The site on this target, a DUF2922 domain-containing protein from Eubacteriales, mixes nonpolar side chains, exposed backbone and charges of both signs within a short stretch. An antibody Fv has to cover the greasy parts while accommodating the polar groups it buries alongside them. All structures here are modelled, and every effect on binding is a computed judgment of the predicted interface, not a measurement.

Target: MKLWIKTYVGDKITNSIVLSKKGVSRDVFDEMLKEAVDAFDLSTPVVLSQHFHHFANYNSVKFLPRDFVEPVDFDKLVVENVKED

Starting Fv: VH: QVQLVESGGGLVKPGGSLRLSCAASGFELRKQDLTWIRQAPGQGLEWVSYIDPDGSEIYYADSVKGRFTISRDNAKNSLFLQMNSLRVEDTAVYYCARIANRNIITVWGQGTTVTVSS VL: DIQMTQSPSSLSASVGDRVTITCRASQSISDFVNWYQQKPGKAPKLLIYAASSLFSGVPSRFSGSGSGTDFTLTISSLQPEDFATYYCQQGLEGSPITFGQGTRLEIK

Structure prediction before any mutation:
């Protein structure tokens, strides 16, 4: 799957990365999310089953500041499944 | 460099009141779920109260319900605990803390001491 | 309320020992357990969250395991700086936060 992972302050994107890996499992999602937050120099979010379920159903999910173990300076982190051309 | 610093502790007689304050530096409290946790001398940790980022969800331990009021002032980057009708058993170090989902307590203040004694 | 019972209440061990501290919940709490270290005169510090996830900056000699009602914190090779009291804490949603009574670790 191909993911576009972004952080926002208000409507402004403050970090952005596009990652591709084979597979669509929870494990692949978790690996890609870890890679993105490491690239952003951010703490790893706590991923609940409802986060992945929403992503699986709607091709998008957001993580709020409460989802991060350490405090963050953005309003949300958004993961989008991007269709390949 | 995230930090929480409590103040307002002291010695008070039973039935008295104190107001604790907690100031944050290095991060904005307006985005955070916050809690108070206390520790009586030589004892374990006890959760006291919780408040969400906009103050719409507030919870208290049964031992303090009706006597303590948690509040926040996001513009001042501050959390408060108003403690009324204090009892000897409220004697403890009081910590303010930031809490993440799964109730993970991730940032702790240094604590402020409250002593309730006649 | 969910009761958390730690065992042992205290222990002494030597530098280099493997130390195991257990925590039992009064009902199933899945993996909603967090572990804290507290040194004398200091605030607690997060060690392990979600039963087994190591918090950033915590030495790899610390590990956690368990699910349901029985949980363990393990120090694989005890160091002098590990002298502290350790607390487990349940984090199940919809339930008041509760802590174990603590385990005091002495190093001999």
């Amino acid at each position: 799957m191909k993911l576009w992972i972004k952080t926002y302050v208000g409507d402004k994107i403050t970090n952005s990365i596009v990652l591709s890996k084979k597979g669509v499992s929870r494990d692949v999602f978790d690996e890609m999310l870890k890679e993105a937050v490491d690239a952003f120099d951010l703490s790893t979010p706590v991923v609940l089953s409802q986060h992945f379920h929403h992503f699986a159903n709607y091709n998008s999910v957001k993580f709020l500041p409460r989802d991060f173990v350490e405090p963050v300076d953005f309003d949300k982190l958004v993961v989008e499944n991007v269709k390949e051309d | 460099q995230v930090q929480l610093v409590e103040s307002g502790g002291g010695l008070v007689k039973p039935g008295g009141s104190l107001r604790l304050s907690c100031a944050a530096s290095g991060f904005e409290l307006r985005k955070q779920d916050l809690t108070w946790i206390r520790q009586a001398p030589g004892q374990g940790l006890e959760w006291v109260s919780y408040i969400d980022p906009d103050g719409s969800e507030i919870y208290y331990a049964d031992s303090v319900k009706g006597r303590f009021t948690i509040s926040r002032d996001n513009a001042k980057n501050s959390l408060f605990l108003q403690m009324n009708s204090l009892r000897v058993e409220d004697t403890a170090v009081y910590y303010c803390a930031r809490i993440a989902n799964r109730n993970i307590i991730t940032v702790w203040g240094q604590g402020t001491t409250v002593t309730v004694s006649s | 309320d969910i009761q958390m019972t730690q065992s042992p209440s205290s222990l002494s061990a030597s530098v280099g020992d493997r130390v195991t501290i257990t925590c039992r919940a009064s009902q199933s709490i899945s993996d909603f357990v967090n572990w804290y270290q507290q040194k004398p005169g200091k605030a607690p510090k997060l060690l392990i969250y979600a039963a087994s996830s190591l918090f950033s900056g915590v030495p790899s000699r610390f590990s956690g395991s368990g699910s349901g009602t029985d949980f363990t914190l393990t120090i694989s090779s005890l160091q002098p700086e590990d002298f502290a009291t350790y607390y487990c804490q349940q984090g199940l949603e919809g339930s008041p936060i509760t802590f174990g009574q603590g385990t005091r670790l002495e190093i001999k």

H: and L: mark the binder's heavy and light chains, each numbered sequentially, and residues without a prefix belong to the target. At the start, CDR-H1 faces Pro65, Arg66, Pro71 and Asp75. CDR-H3 reaches Val46, Leu48 and the stretch from Pro65 to Pro71, while the light chain meets Val69 and Glu70. Each design is compared with its parent, the best design so far.

Design 1 combines H:Phe27 to Val with H:Thr106 to Val, and is predicted to weaken binding. In CDR-H1, the ring that rested on Pro71 gives way to a side chain that hardly reaches it. In CDR-H3, valine keeps threonine's contact with Val69 but has no hydroxyl to bond to its backbone. H:Val2 moves against Pro71 as H:Arg98 and H:Val107 lose it, and either edit could be responsible.

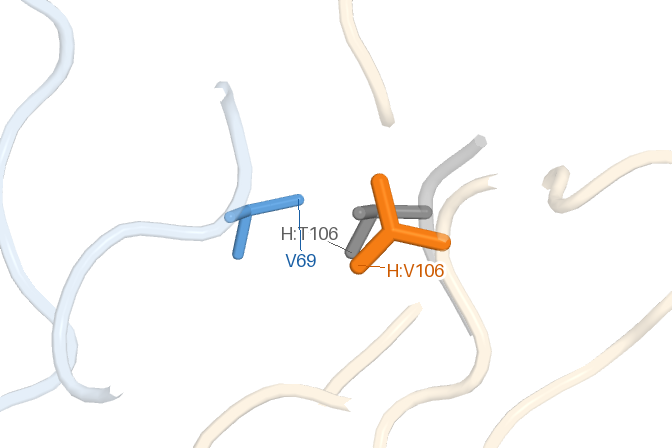
H:Thr106 to Val beside Val69, with the old side chain in gray, the new one in orange and the target in blue. Dashes in these pictures mark polar contacts in a single prediction; only those that persist from model to model count as bonds in the text.

Design 2 changes H:Asp33 to Glu in CDR-H1, and predicted binding is reduced. Glutamate still touches Arg66, but aspartate's salt bridge is gone, as is the one between H:Arg30 and Asp75. The charge is unchanged, so the extra methylene probably misplaces the carboxylate.

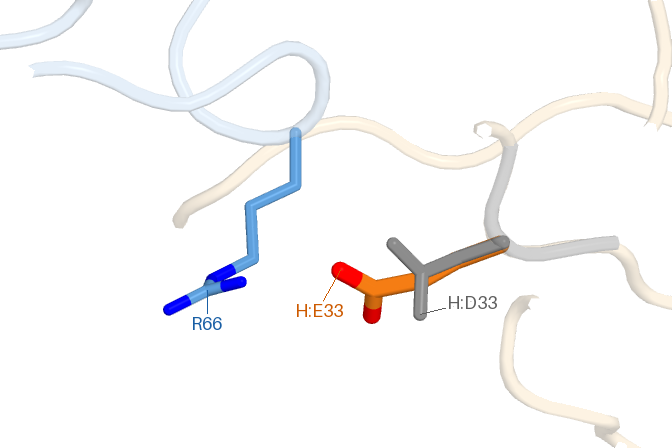
H:Asp33 to Glu with Arg66.

In design 3, H:Gln32 to Glu is predicted to be neutral. This CDR-H1 glutamine only grazes Pro71 and Val72, and glutamate grazes Pro71 alone, so little contact changes hands.

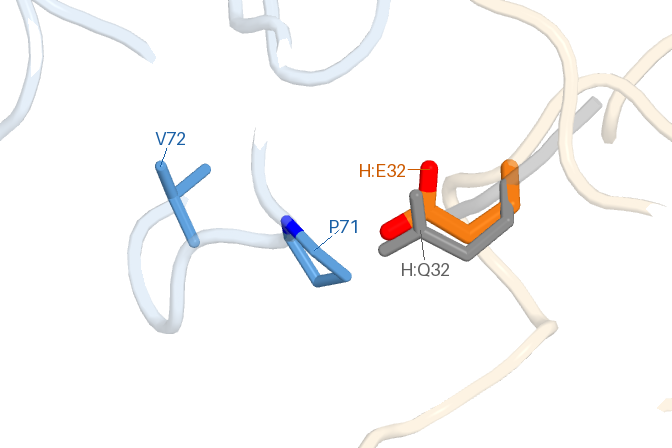
H:Gln32 to Glu near Pro71 and Val72.

Design 4 pairs H:Arg98 to Phe with L:Ser56 to Asn, leaving predicted binding about the same. Phenylalanine keeps the CDR-H3 contact with Pro71 but gives up arginine's hydrogen bonds to the backbone of Pro65, Phe68 and Val69, and H:Thr106 loses its backbone bond too. In return, the CDR-L2 asparagine bonds to Glu70, which serine only brushed, and new packing appears around Arg66, Pro71 and Val72. Gains and losses may cancel.

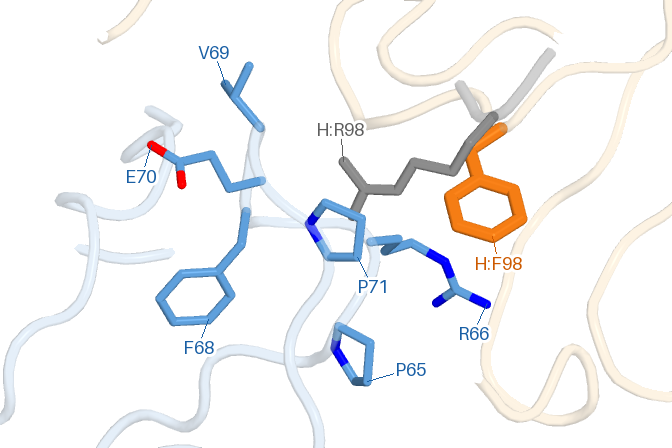
H:Arg98 to Phe with Pro65, Phe68, Val69 and Pro71.

For design 5, H:Asn101 to Leu with L:Phe55 to Leu, predicted binding is much weaker. At H:101 in CDR-H3, leucine keeps the backbone pairing with Arg66 and spreads from Val46 onto Leu48, but puts hydrocarbon against Asp67, where asparagine offered a hydrogen bond. In CDR-L2, the ring that covered Val69 and Glu70 becomes a leucine that scarcely meets Val69. This pair alone cannot show which change matters more.

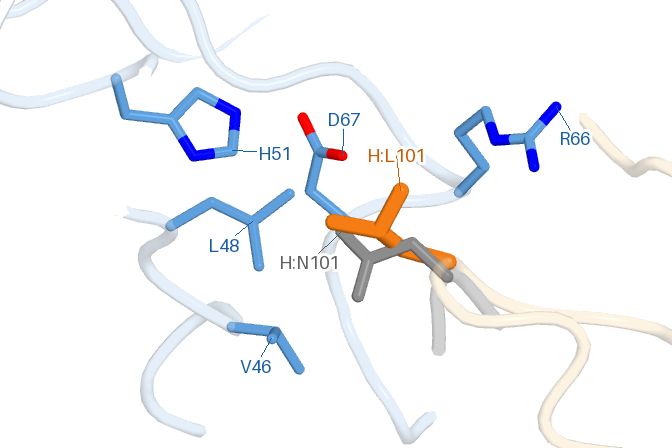
H:Asn101 to Leu among Val46, Leu48, Arg66 and Asp67.

Design 6 makes H:Asp33 to Lys and L:Tyr49 to Val, and the predicted effect is strongly negative. The variant cannot be placed reliably on the target, so its contacts are unknown. Plausibly, lysine repels Arg66, which aspartate attracted, and the short framework valine withdraws the cover that tyrosine gave Val69.

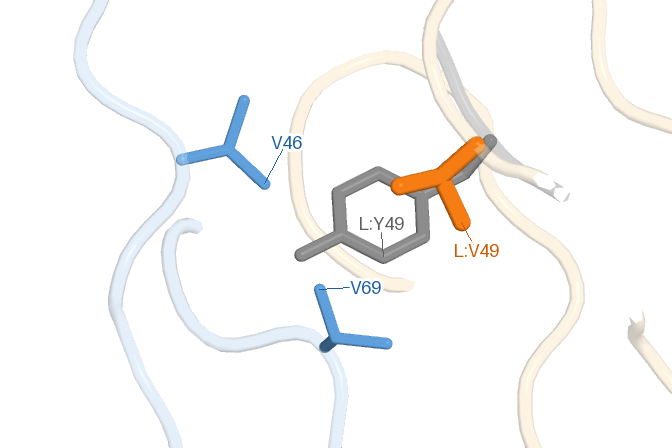
L:Tyr49 to Val near Val46 and Val69, with the variant laid onto the parent's pose.

In design 7, H:Arg30 to Tyr and H:Lys31 to Phe are together predicted to be deleterious. Both original CDR-H1 residues form salt bridges with Asp75, and the lysine also bonds to the Asp73 backbone. Tyrosine only skims Asp75, while phenylalanine lies across Pro65, Asp73, Phe74 and Asp75. Broader packing apparently does not repay removing both positive charges from this acidic edge.

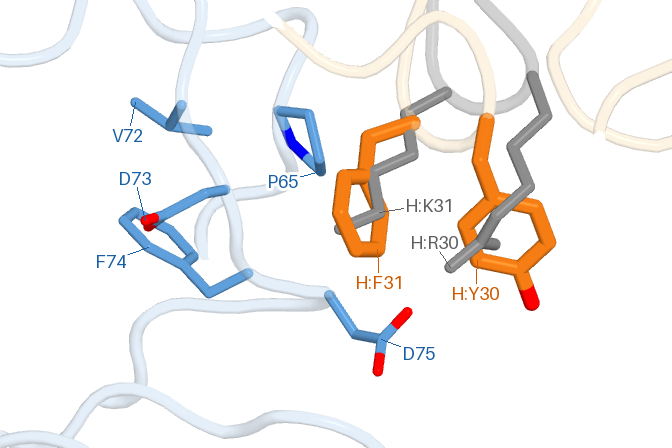
H:Arg30 to Tyr and H:Lys31 to Phe with Pro65, Asp73, Phe74 and Asp75.

Design 8 carries L:Phe55 to Leu alone, and predicted binding is essentially unchanged. Contact with Glu70 and most of that with Val69 again disappear, so the ring seems dispensable. This points to leucine at H:101, alone or in combination, as the likely problem in design 5.

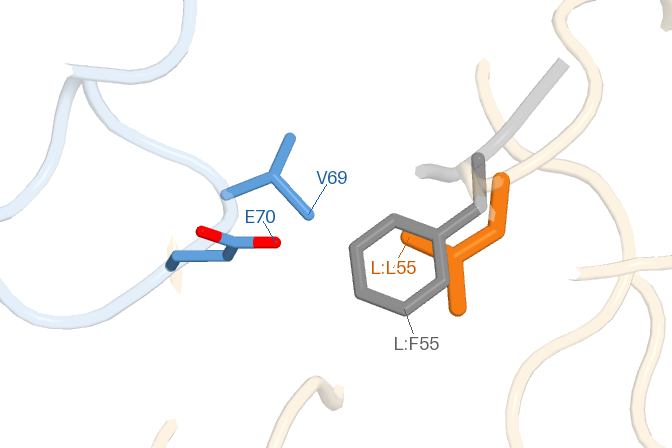
L:Phe55 to Leu beside Val69 and Glu70.

Design 9, H:Asp33 to Tyr plus H:Arg98 to Lys, is predicted to weaken binding sharply. Its placement is too uncertain for contacts to be read. Tyrosine cannot form a salt bridge with Arg66, and lysine lacks the broad guanidinium that spans the target's backbone carbonyls, but their shares of the loss cannot be separated.

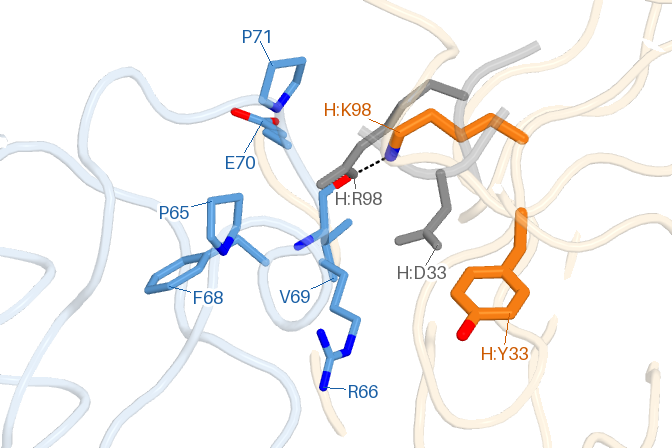
H:Asp33 to Tyr and H:Arg98 to Lys with Pro65, Arg66, Phe68, Val69 and Pro71.

Design 10 changes H:Thr106 to Ser, and predicted binding is improved. Serine preserves both the contact with Val69 and the hydrogen bond to its backbone, and H:Ile104 now settles against Val69 as well. Dropping the methyl may let the loop fit more closely while retaining the hydroxyl that valine lacked in design 1. This design becomes the parent.

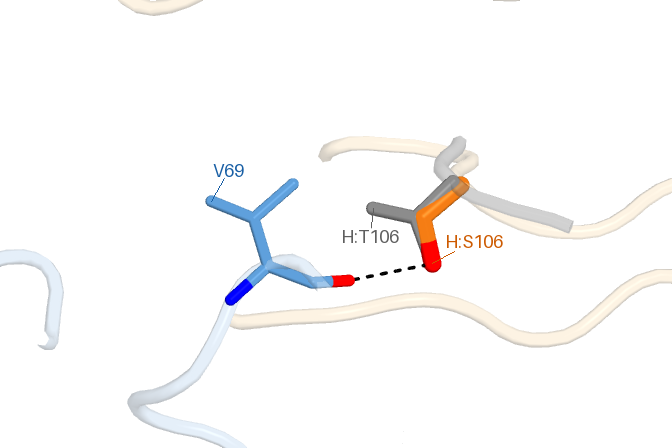
H:Thr106 to Ser beside Val69.

In design 11, L:Val33 to Leu makes no appreciable difference to predicted binding. Neither side chain at this CDR-L1 position has a lasting contact with the target.

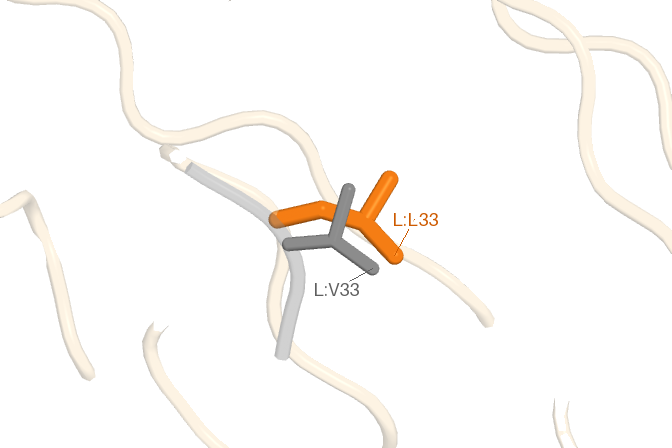
L:Val33 to Leu, with no target residue close enough to be drawn.

L:Ser56 to Asp, design 12, is predicted to be neutral. Serine only brushes Glu70, and aspartate brings a like charge close to it. Water may screen the repulsion at this margin of the interface.

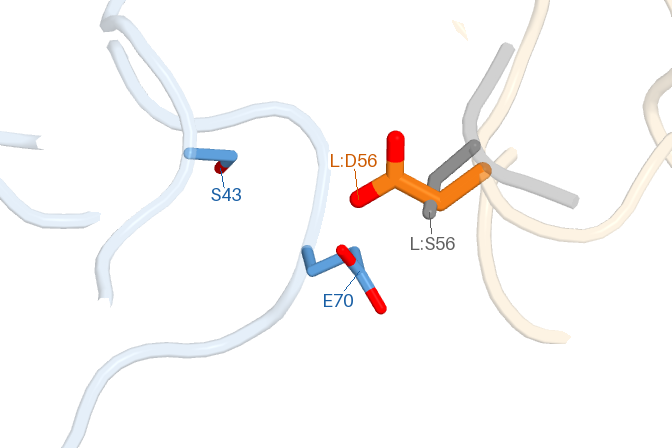
L:Ser56 to Asp with Ser43 and Glu70.

Design 13 joins H:Phe27 to His with H:Arg98 to Ser, and predicted binding is weaker. Histidine still lies against Pro71, but serine loses arginine's backbone hydrogen bonds and nearly all its contact with the proline, onto which H:Gln32 now moves. Phenylalanine at H:98 kept that contact in design 4, so bulk may matter here, although neither design isolates the position.

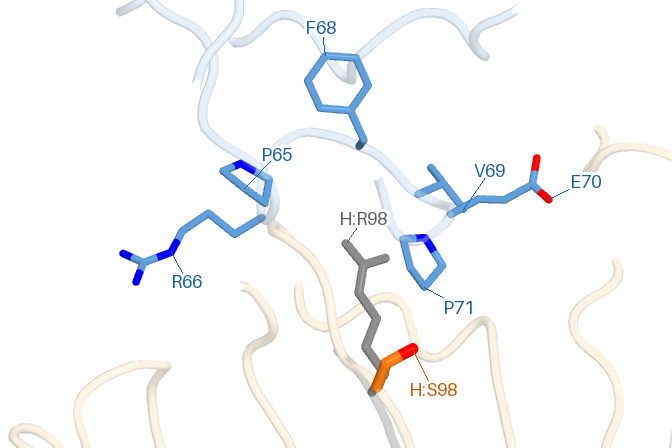
H:Arg98 to Ser with Pro65, Phe68, Val69 and Pro71.

With H:Lys31 to Leu in design 14, predicted binding holds steady. Leucine touches Pro65 and Asp75, giving up the Asp75 salt bridge, the Asp73 backbone bond and contact with Phe74. Unlike design 7, this one keeps H:Arg30, which may supply enough positive charge nearby.

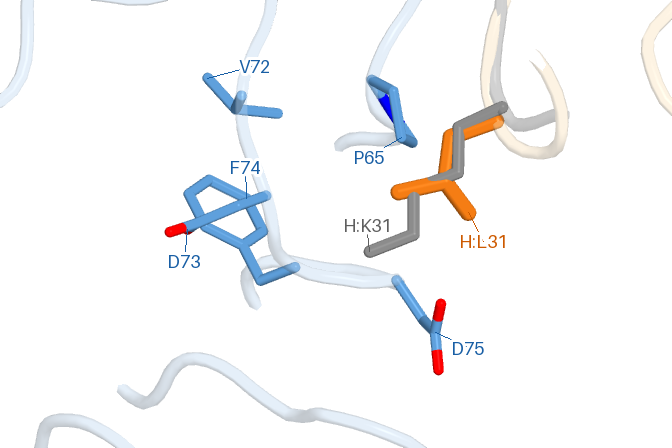
H:Lys31 to Leu with Pro65, Asp73, Phe74 and Asp75.

Design 15 makes H:Asn101 to Thr and H:Arg102 to Gln, and is predicted to strengthen binding. Threonine keeps the backbone pairing with Arg66 and nestles against Val46 and Asp67, without the hydrogen bonds asparagine makes in the parent to Asp67 and the Val46 backbone. Glutamine retains arginine's contact with Leu48 but leaves Val46. A compact residue at H:101 or the removal of charge beside this nonpolar patch could each help, and neither is tested alone. The result also suggests that leucine's trouble in design 5 involves its bulk or greasiness, beyond the lost Asp67 bond. Both edits join H:Ser106 in the new parent.

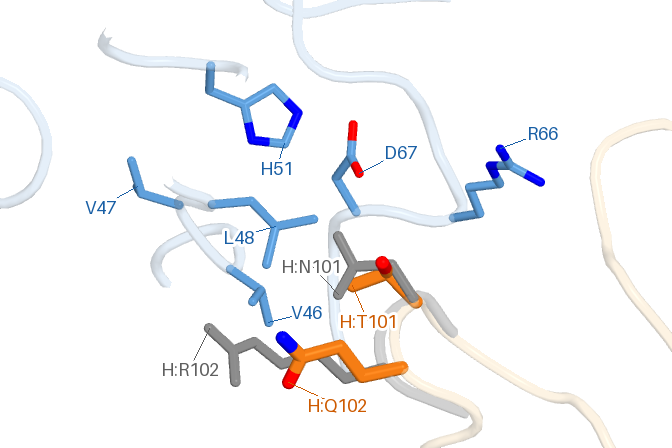
H:Asn101 to Thr and H:Arg102 to Gln among Val46, Leu48, Arg66 and Asp67.

Design 16 applies H:Gln32 to Glu to this parent, and the predicted effect is negative. As in design 3, faint contact with Pro71 and Val72 shrinks to Pro71 alone, and this time L:Glu93 gains a salt bridge with Arg66. These contacts do not explain why a previously neutral edit now carries a cost.

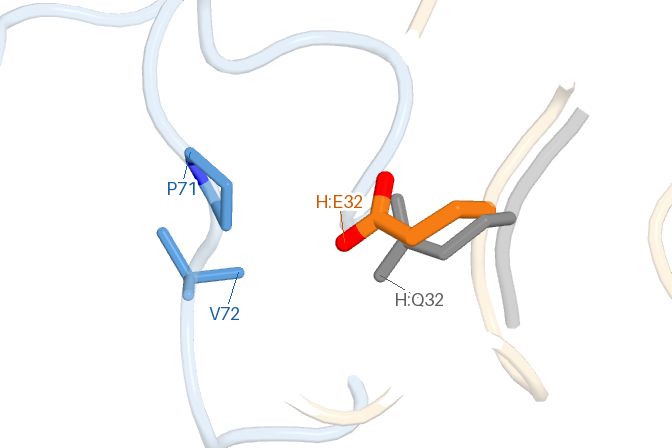
H:Gln32 to Glu near Pro71 and Val72.

Design 17 combines H:Gln32 to Glu with L:Leu92 to Tyr, and is predicted to be deleterious. Glutamate grazes Pro71 and Val72 much as glutamine does, and neither residue at L:92 in CDR-L3 engages the target steadily. The contacts offer no explanation, though design 16 suggests that the glutamate could account for the loss.

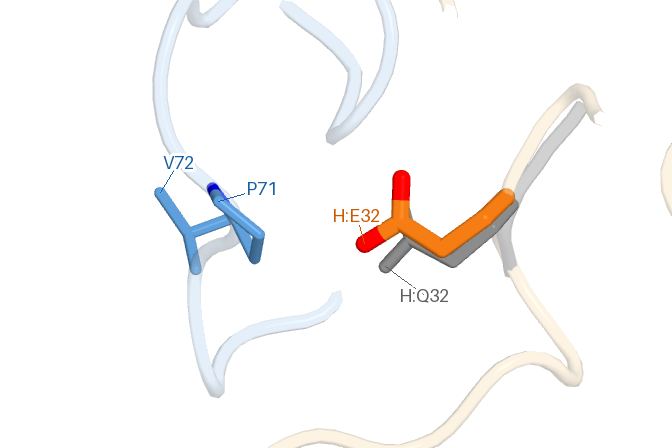
H:Gln32 to Glu with Pro71 and Val72.

The best overall is design 15, carrying H:Asn101 to Thr, H:Arg102 to Gln and H:Thr106 to Ser, all in CDR-H3. Its interface is modelled with confidence, and its predicted binding is much stronger than that of the starting Fv.

Final Fv: VH: QVQLVESGGGLVKPGGSLRLSCAASGFELRKQDLTWIRQAPGQGLEWVSYIDPDGSEIYYADSVKGRFTISRDNAKNSLFLQMNSLRVEDTAVYYCARIATQNIISVWGQGTTVTVSS VL: DIQMTQSPSSLSASVGDRVTITCRASQSISDFVNWYQQKPGKAPKLLIYAASSLFSGVPSRFSGSGSGTDFTLTISSLQPEDFATYYCQQGLEGSPITFGQGTRLEIK

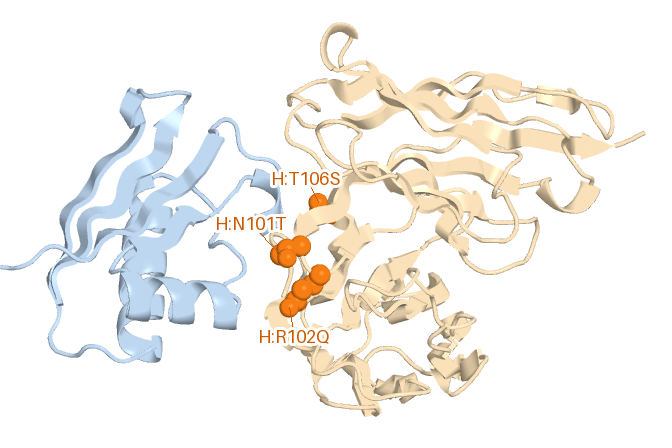
The whole final complex, with the target in pale blue, the binder in pale orange and the side chains that differ from the start as orange spheres.

The predictions favor a binder that surrounds Val69 and Pro71 and gives Arg66 a well-placed partner. Aspartate suits H:33, since every design replacing it fares worse, even with glutamate. A small hydroxyl side chain at H:106 bonds to the Val69 backbone, with H:Ile104 and L:Tyr49 covering that valine's side chain. Pro71 is enclosed by H:Phe27, H:Val107 and H:Arg98, which also bonds to the target's backbone, and designs with small residues at H:27 or H:98 lose ground. Against Val46, Leu48 and Asp67, the favored pair is a compact threonine at H:101 and a neutral glutamine at H:102.

There is more latitude at H:31, L:33, L:55 and L:56, where the single edits tried are predicted to be neutral. The predictions argue against leucine at H:101, aromatics at both H:30 and H:31, and glutamate at H:32 once CDR-H3 carries its new residues.